Designing a minibinder against the copper-sensing repressor CsoR

The binder covered a largely helical surface of CsoR, a copper-sensing transcriptional repressor from Actinomycetota, where leucine, valine and methionine side chains lay among charged ones. The starting minibinder had 66 residues and met this surface with two helices.

Target sequence: MKSAQQRKALQSLETVGGHLDAVIGMVEDRTSCPDVVKQLTVAQAGIEATGRVVFRNHLETCVATSIRNGRTEEVLDELMETLKYGRRFLRPSPEPSAHRETDHRVRS

Starting binder: SEEDEEDEEAFEAYLREEALPNLKLLLDEGFSVSTAVDAFIIALSRFAAGGGEAMTLEEFLEIARQ

This is the structural model for those sequences.
């Protein structure tokens, strides 16, 4: 993984970690279960966004090089292996960035 | 399961026959790796979400120019 892409992945993981710390505090403070579940959903989205960064780095560093070198069958096998558990990382994030201004409940 | 295996076979065929060749074409045309990978990810996402509708080479190029 390239240094710049590693830094992006670590930054995303640190953001998720900070969110999880906040959720831990909510559970300790006995915040209502529905509110905790909503926050867990946000944390899950952050984990998936991190997975997309890591998966993209894999494509850029390993897959593109292998395709350029004519190793298409090795790339296919590796992609099928990775996608067995990582297909969710292919999906774009359709709304979180677009809604950052319109959801006034998330001011805190 | 049978549905998961059929889905995987269709996805593998798409990768082998269209998506990977198109990725290689973008790289050969001189697009950056990042740009070519962006188009590749979008194409895979559309295939997975759109019930197997394949992206044309023209669509690949159009995405790569964004």
């Amino acid at each position: 993984m390239k240094s710049a892409q590693q830094r992006k992945a670590l930054q995303s993981l640190e953001t998720v970690g900070g969110h999880l710390d906040a959720v831990i505090g909510m559970v300790e403070d006995r915040t209502s279960c529905p509110d905790v579940v909503k926050q867990l959903t946000v944390a899950q989205a952050g984990i998936e966004a991190t997975g997309r960064v890591v998966f993209r780095n894999h494509l850029e560093t390993c897959v593109a090089t292998s395709i350029r070198n004519g190793r298409t069958e090795e790339v296919l096998d590796e992609l099928m292996e990775t996608l067995k558990y990582g297909r969710r990382f292919l999906r774009p994030s359709p709304e979180p960035s677009a809604h950052r201004e319109t959801d006034h409940r998330v001011r805190s | 399961s049978e549905e998961d295996e059929e889905d995987e076979e269709a996805f593998e065929a798409y990768l082998r026959e269209e998506a990977l060749p198109n990725l290689k074409l973008l790289l050969d045309e001189g697009f950056s790796v990042s740009t070519a990978v962006d188009a590749f990810i979008i194409a895979l996402s559309r295939f997975a979400a759109g019930g197997g509708e394949a992206m044309t080479l023209e669509e690949f190029l159009e995405i790569a120019r964004q």

All structures and effects on binding came from computational prediction, and none was measured. Each trial altered the binder and was compared with the parent, the best design up to that point.

Trial 1. A48D replaced an alanine in the binder's second helix that had no consistent contact with the target. The change was predicted to be harmless, with no real gain, and the parent was kept. Asp48 formed a salt bridge with target Arg87, but binder Phe11 lost target Leu90 and binder Leu20 lost target Ile67, which may have offset the benefit.

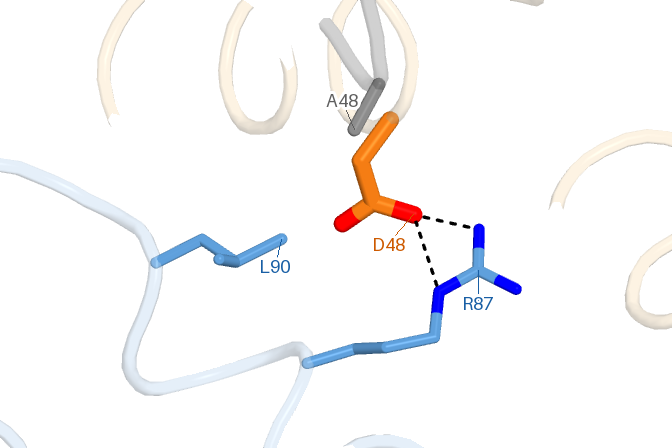
A48D beside target Arg87 and Leu90, with the old side chain in gray, the new one in orange and target residues in blue. The close-ups each come from a single predicted structure, whose polar contacts are dashed; the text goes by what most predictions agree on, which may be fewer bonds.

Trial 2. F11I + E12D + V37S altered both helices. Phe11 had rested on target Leu83, Arg87 and Leu90, Glu12 on Leu76 and Met80, and Val37 on Leu59 and Glu60. Predicted binding was weaker. The complex could not be modelled with confidence, so the new contacts were unknown. Shortening all three side chains may have removed too much nonpolar surface.

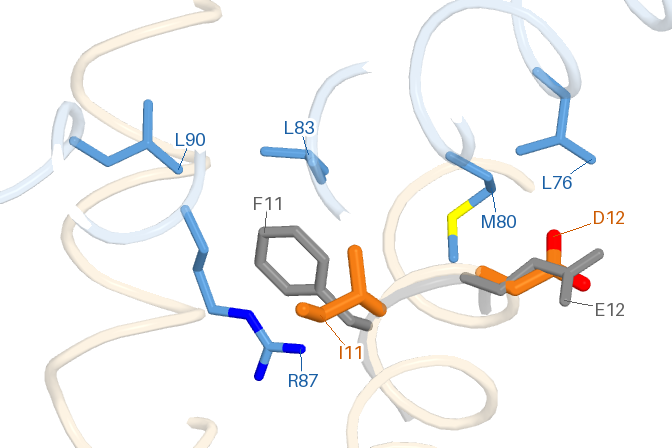
F11I and E12D with target Leu76, Met80, Leu83, Arg87 and Leu90.

Trial 3. In E8F + F11M + D38S + A48D, the outgoing Glu8 had touched target Met80, and Phe11 had touched Leu83, Arg87 and Leu90. Asp38 had paired with target Arg56, while Ala48 had no steady partner. Computed binding went up, and this design became the parent. Phe8 spread across target Met80, Leu83 and Lys84, Met11 kept only Leu83, and Ser38 hydrogen-bonded to Arg56. Asp48 formed salt bridges with target Arg87 and Arg91. An aromatic ring plausibly suited the greasy patch better than glutamate had, though no change could be credited individually.

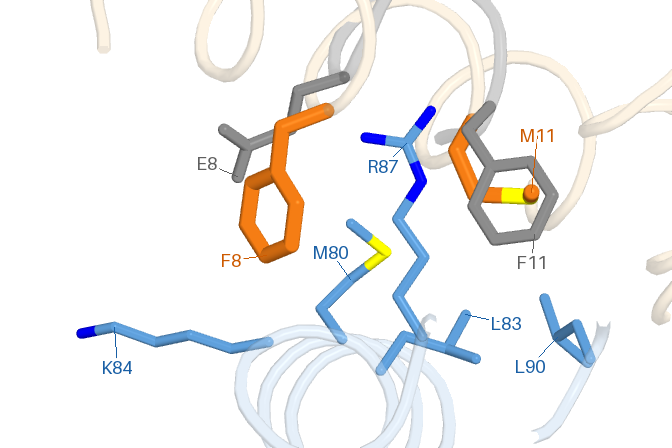
E8F and F11M with target Met80, Leu83, Lys84, Arg87 and Leu90.

Trial 4. D4S + L20S + K24Q changed the first helix, where Asp4 had a salt bridge with target Arg87, Leu20 lay against Val75 and Leu79, and Lys24 had no regular contact. The result was a far poorer predicted binder. Ser4 only grazed target Arg87, Ser20 only grazed Leu76, and Gln24 found no partner. Losing a charge pair together with a hydrophobic contact probably accounted for the drop.

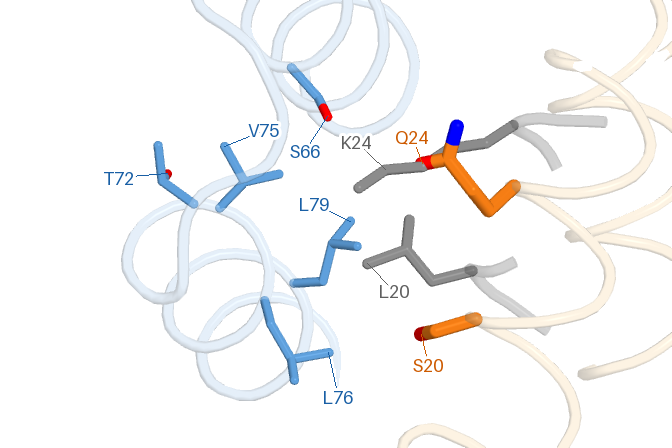
L20S and K24Q with target Ser66, Thr72, Val75, Leu76 and Leu79.

Trial 5. F40N exchanged a ring that sat against target Leu79 for a small amide. This was predicted to be damaging. Asn40 made no lasting contact, suggesting that it was too short and polar for this hydrophobic spot.

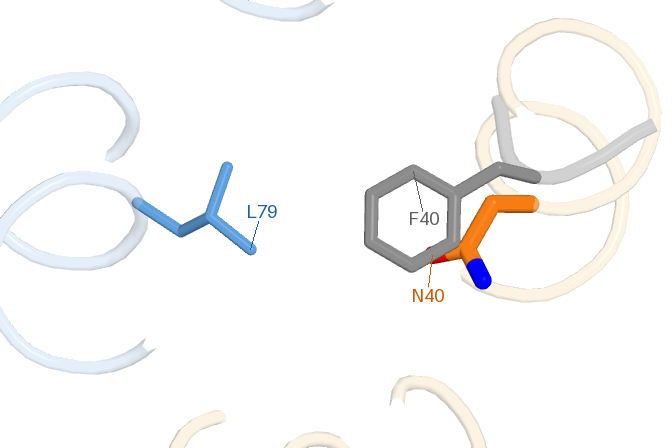
F40N next to target Leu79.

Trial 6. D7L + E12R + L27V came next. Asp7 had paired with target Arg87, and Leu27 had touched Ile67. Glu12 had lain over target Leu76 and Met80, close to the like charge of Asp77. Predicted binding was stronger, and all three changes were carried forward. Arg12 kept the nonpolar contacts and added salt bridges with target Glu73 and Asp77. Leu7 just brushed Arg87, and Val27 stayed on Ile67. Elsewhere, binder Lys24 gained a hydrogen bond to target Ser66. Relief of the charge repulsion was a likely contributor, although it was not tested alone.

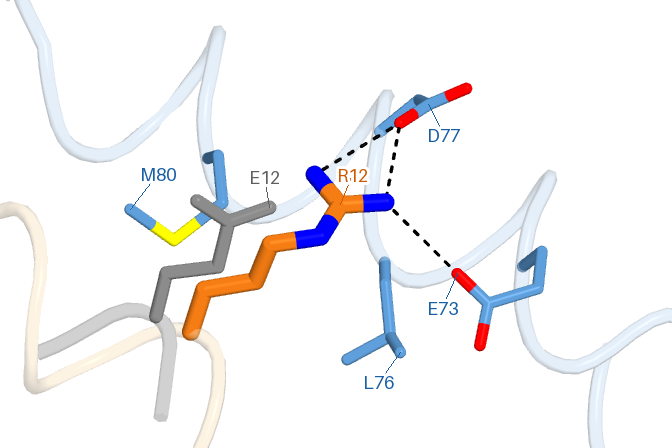
E12R with target Glu73, Leu76, Asp77 and Met80.

Trial 7. R12M + K24M + L44S replaced Arg12, with its contacts to target Glu73, Leu76, Asp77 and Met80; Lys24, bonded to Ser66; and Leu44, which lay on Leu83 and Leu90. Computed binding went down. Met12 touched target Met80 and Leu83, Met24 moved to Ile67, and Ser44 retained only Leu90. The lost polar contacts and the thinner packing at position 44 could each have contributed.

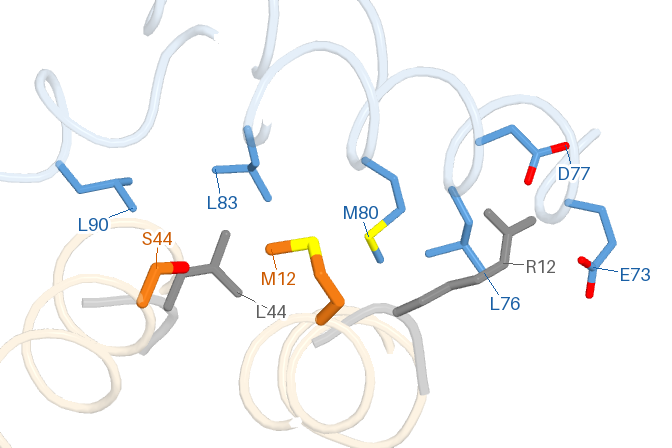
R12M and L44S with target Glu73, Leu76, Asp77, Met80, Leu83 and Leu90.

Trial 8. R12L alone replaced the arginine that paired with target Glu73 and Asp77 and covered Leu76 and Met80. It was predicted to be tolerated, and the parent stayed. Leu12 touched only target Met80, while binder Leu15 gained Met80 and binder Lys24 bonded to target Thr72. The salt bridges thus seemed dispensable, and the benefit in trial 6 may have owed more to removing the glutamate or to the accompanying changes.

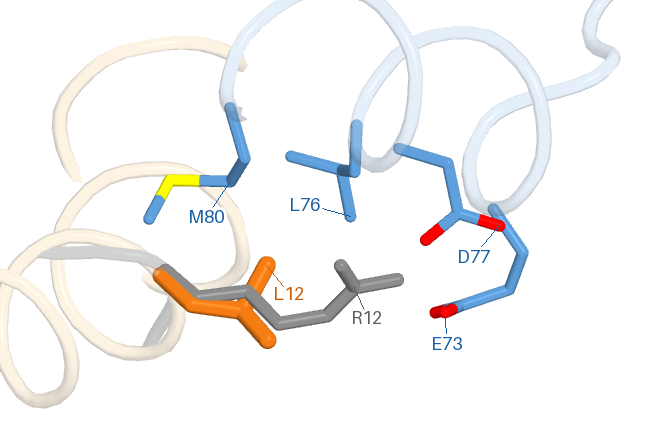
R12L with target Glu73, Leu76, Asp77 and Met80.

Trial 9. Before L7F + R16Y + L23K + A49V, Leu7 and Ala49 had only skimmed target Arg87 and Arg91, respectively. Arg16 had paired with target Glu73 and touched Leu76, and Leu23 had rested on Val63. Predicted binding was much weaker. The binder shifted position, with Tyr16 against target Thr72 and Leu76, Lys23 against Val63 and Ile67, and Val49 against Arg91. Phe7 remained marginal. Losing the Glu73 pairing and placing a charge on nonpolar residues were both plausible causes.

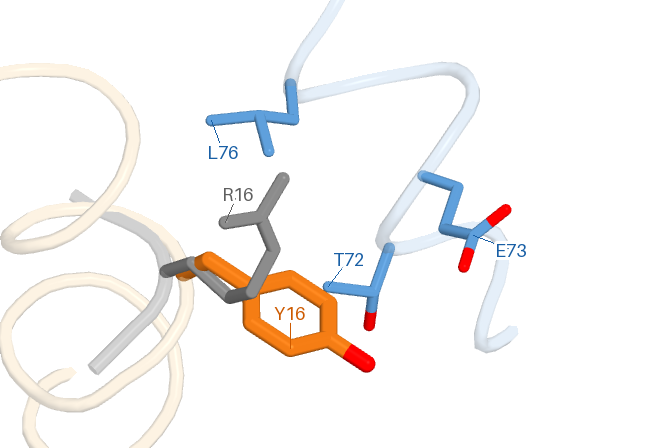
R16Y with target Thr72, Glu73 and Leu76.

Trial 10. R12K + V27L + S45A + D48A again replaced Arg12, the partner of target Glu73 and Asp77, along with Val27, which touched Ile67. Ser45 had hydrogen-bonded to the backbone of target Leu90, and Asp48 had paired with Arg87 and Arg91. The combination was predicted to be harmful. Lys12 touched target Leu76 and Met80 without salt bridges, Ala45 touched Leu90 without the hydrogen bond, and Leu27 and Ala48 had no steady partners. Since position 12 had managed without salt bridges in trial 8, the other losses may have mattered more.

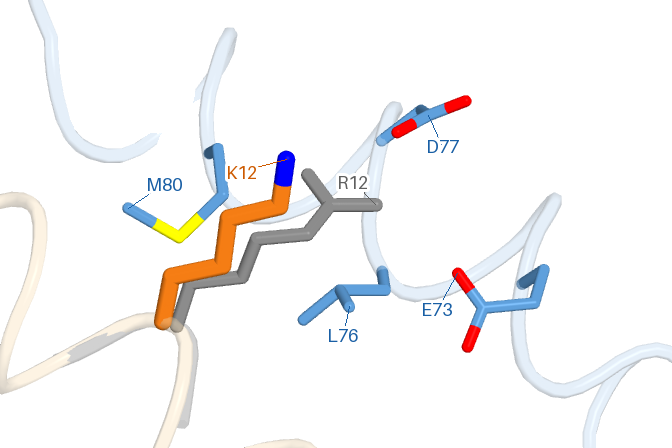
R12K with target Glu73, Leu76, Asp77 and Met80.

Trial 11. L23V shortened a side chain that rested on target Val63. The variant was a better predicted binder and became the parent. Val23 held the same contact, while binder Leu15 gained target Leu79, binder Lys24 gained Ile67, and binder Val33 gained Glu60. The smaller hydrophobic residue probably let the surrounding surfaces settle closer together.

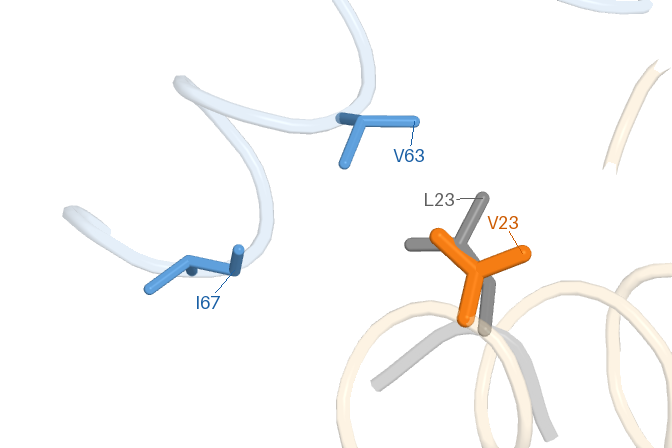
L23V with target Val63 and Ile67.

Trial 12. R12K + R16K + L20I + V37S replaced Arg12 and Arg16, which both paired with target Glu73 and touched Leu76. Leu20 now lay against target Ser66, and Val37 sat among Arg56, Leu59, Glu60 and Val63. Computed binding fell. Lys16 preserved its salt bridge, Lys12 kept only nonpolar contacts, and Ile20 moved to target Thr72. Ser37 retained only Glu60, so the loss of valine's broad packing was a likely cause. V37S had also been part of the weaker design in trial 2.

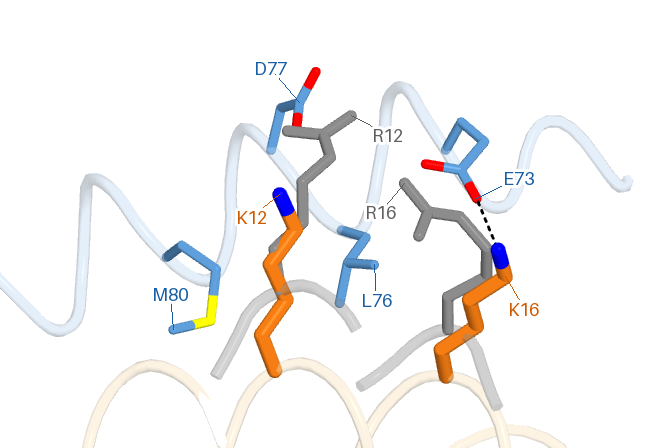
R12K and R16K with target Glu73, Leu76, Asp77 and Met80.

Trial 13. F40W enlarged the ring lying on target Val63 and Leu79. Predicted binding was about the same, and Phe40 was retained. Trp40 also reached target Leu59, but binder Leu15, Val37 and Leu44 each lost some packing. The site appeared to accept a larger aromatic at some cost to other contacts.

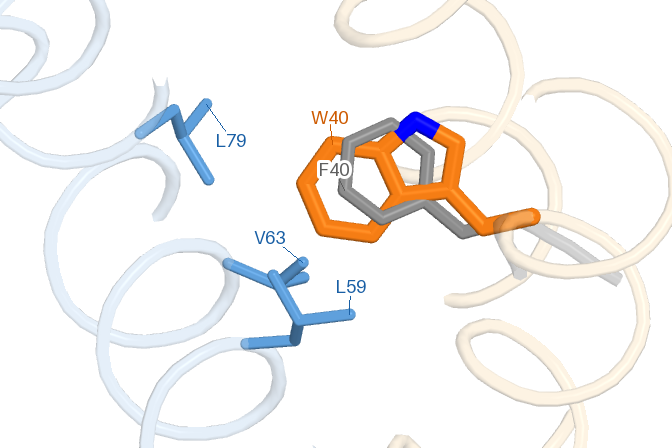
F40W with target Leu59, Val63 and Leu79.

Trial 14. D4E lengthened an acidic residue linked to target Arg87 by a backbone hydrogen bond. Computed binding held level, and the parent was unchanged. Glu4 made the same bond, which apparently did not depend on the extra length.

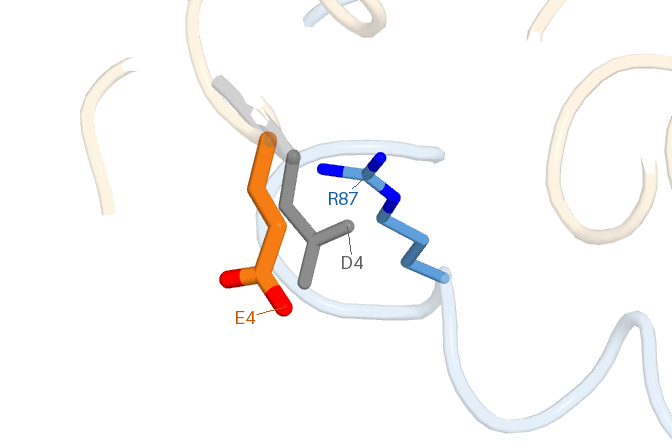
D4E next to target Arg87.

Trial 15. R12H + R16K + F40V replaced the arginines facing target Glu73 and Leu76, as well as the ring on Val63 and Leu79. This gave a poorer predicted binder. His12 touched only target Met80, Lys16 kept the arginine's contacts, and Val40 had no consistent partner. Together with the asparagine and tryptophan results, this suggested that position 40 needed reach, and that hydrophobicity alone might not suffice.

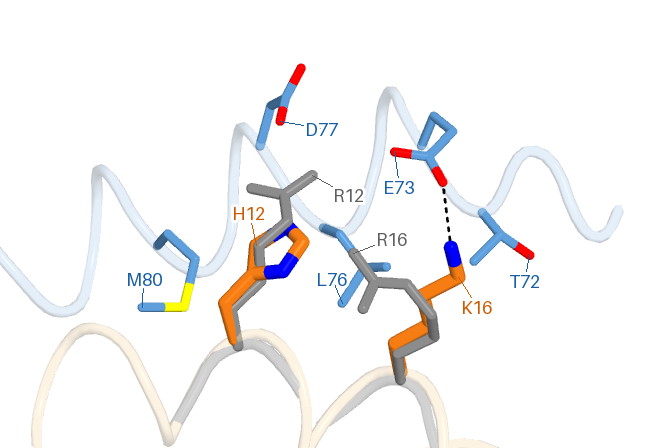
R12H and R16K with target Thr72, Glu73, Leu76, Asp77 and Met80.

Trial 16. L44Y put an aromatic ring where leucine had met target Leu83 and Leu90. It was predicted to be severely damaging. Tyr44 kept those contacts and added target Arg87, but binder Phe8 lost Leu83 and Arg87, and binder Leu15 lost Leu76. The bulkier side chain probably crowded the first helix away from its preferred packing.

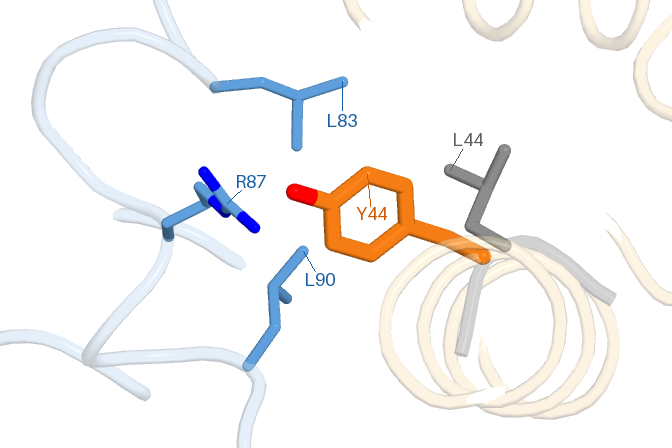
L44Y with target Leu83, Arg87 and Leu90.

Trial 17. In R16K + V33I + I41V, Arg16 had contacted target Glu73 and Leu76, Val33 had touched Glu60, and Ile41 had touched Leu59. The set was predicted to be harmless but was not carried forward. Lys16 reproduced the arginine's contacts, whereas Ile33 and Val41 made only glancing ones. Lysine thus seemed an adequate substitute, making R16K an unlikely cause of the declines in trials 12 and 15.

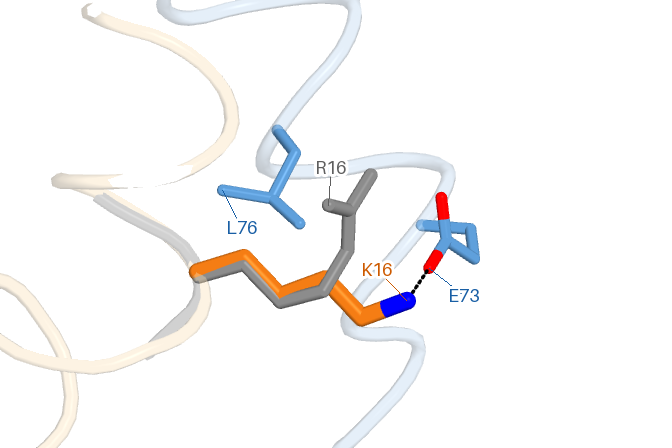
R16K with target Glu73 and Leu76.

Trial 18. S34W replaced a serine that hydrogen-bonded to target Arg56. Predicted binding weakened. Trp34 lay against target Arg56 and Glu60 without that bonding, while binder Val23, Lys24 and Val33 lost contacts. A large ring probably fitted this polar site poorly and disturbed the packing nearby.

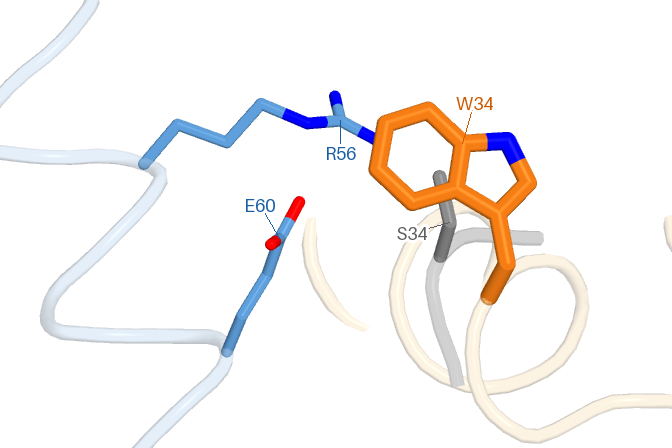
S34W with target Arg56 and Glu60.

The best design overall came from trial 11. It carried D7L + E8F + F11M + E12R + L23V + L27V + D38S + A48D and was a far better predicted binder than the start, with a confidently modelled interface.

Final binder: SEEDEELFEAMRAYLREEALPNVKLLVDEGFSVSTAVSAFIIALSRFDAGGGEAMTLEEFLEIARQ

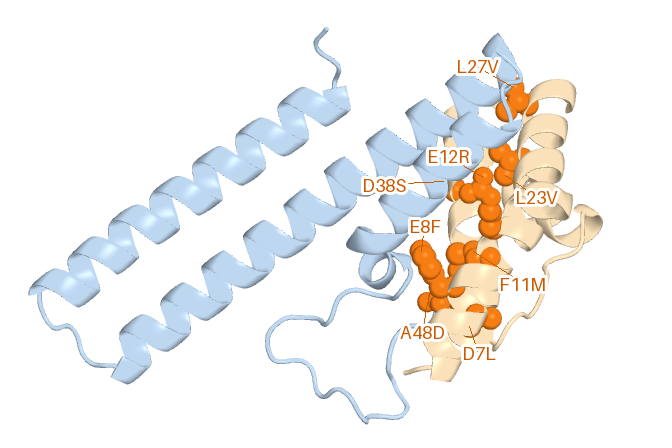
The final complex, with the target in pale blue, the binder in pale orange and the side chains that differ from the start as orange spheres.

Overall, the predictions favored well-fitted hydrophobic side chains along the target's nonpolar strip. On the binder's first helix, these were Phe8 over target Met80 and Leu83, Leu15 on Leu76 and Leu79, a compact Val23 on Val63, and Val27 on Ile67. On the second, they were Val37 near target Leu59 and Val63, a large aromatic at position 40 against Val63 and Leu79, and Leu44 on Leu83 and Leu90. Single changes supported the preferences at positions 23, 40 and 44, while the rest were inferred from contacts or combined changes.

Around that strip, the predictions favored arginine or lysine at binder position 16 for target Glu73, and either arginine or leucine at position 12. Serines at binder positions 34 and 38 suited target Arg56. Asp48 complemented target Arg87 and Arg91, though it gave no predicted gain alone. The predictions argued against a small polar residue at binder position 40, tyrosine at 44 and tryptophan at 34. Less directly, they also disfavored an acid at 12, lysine at 23, and serine at 20 or 37.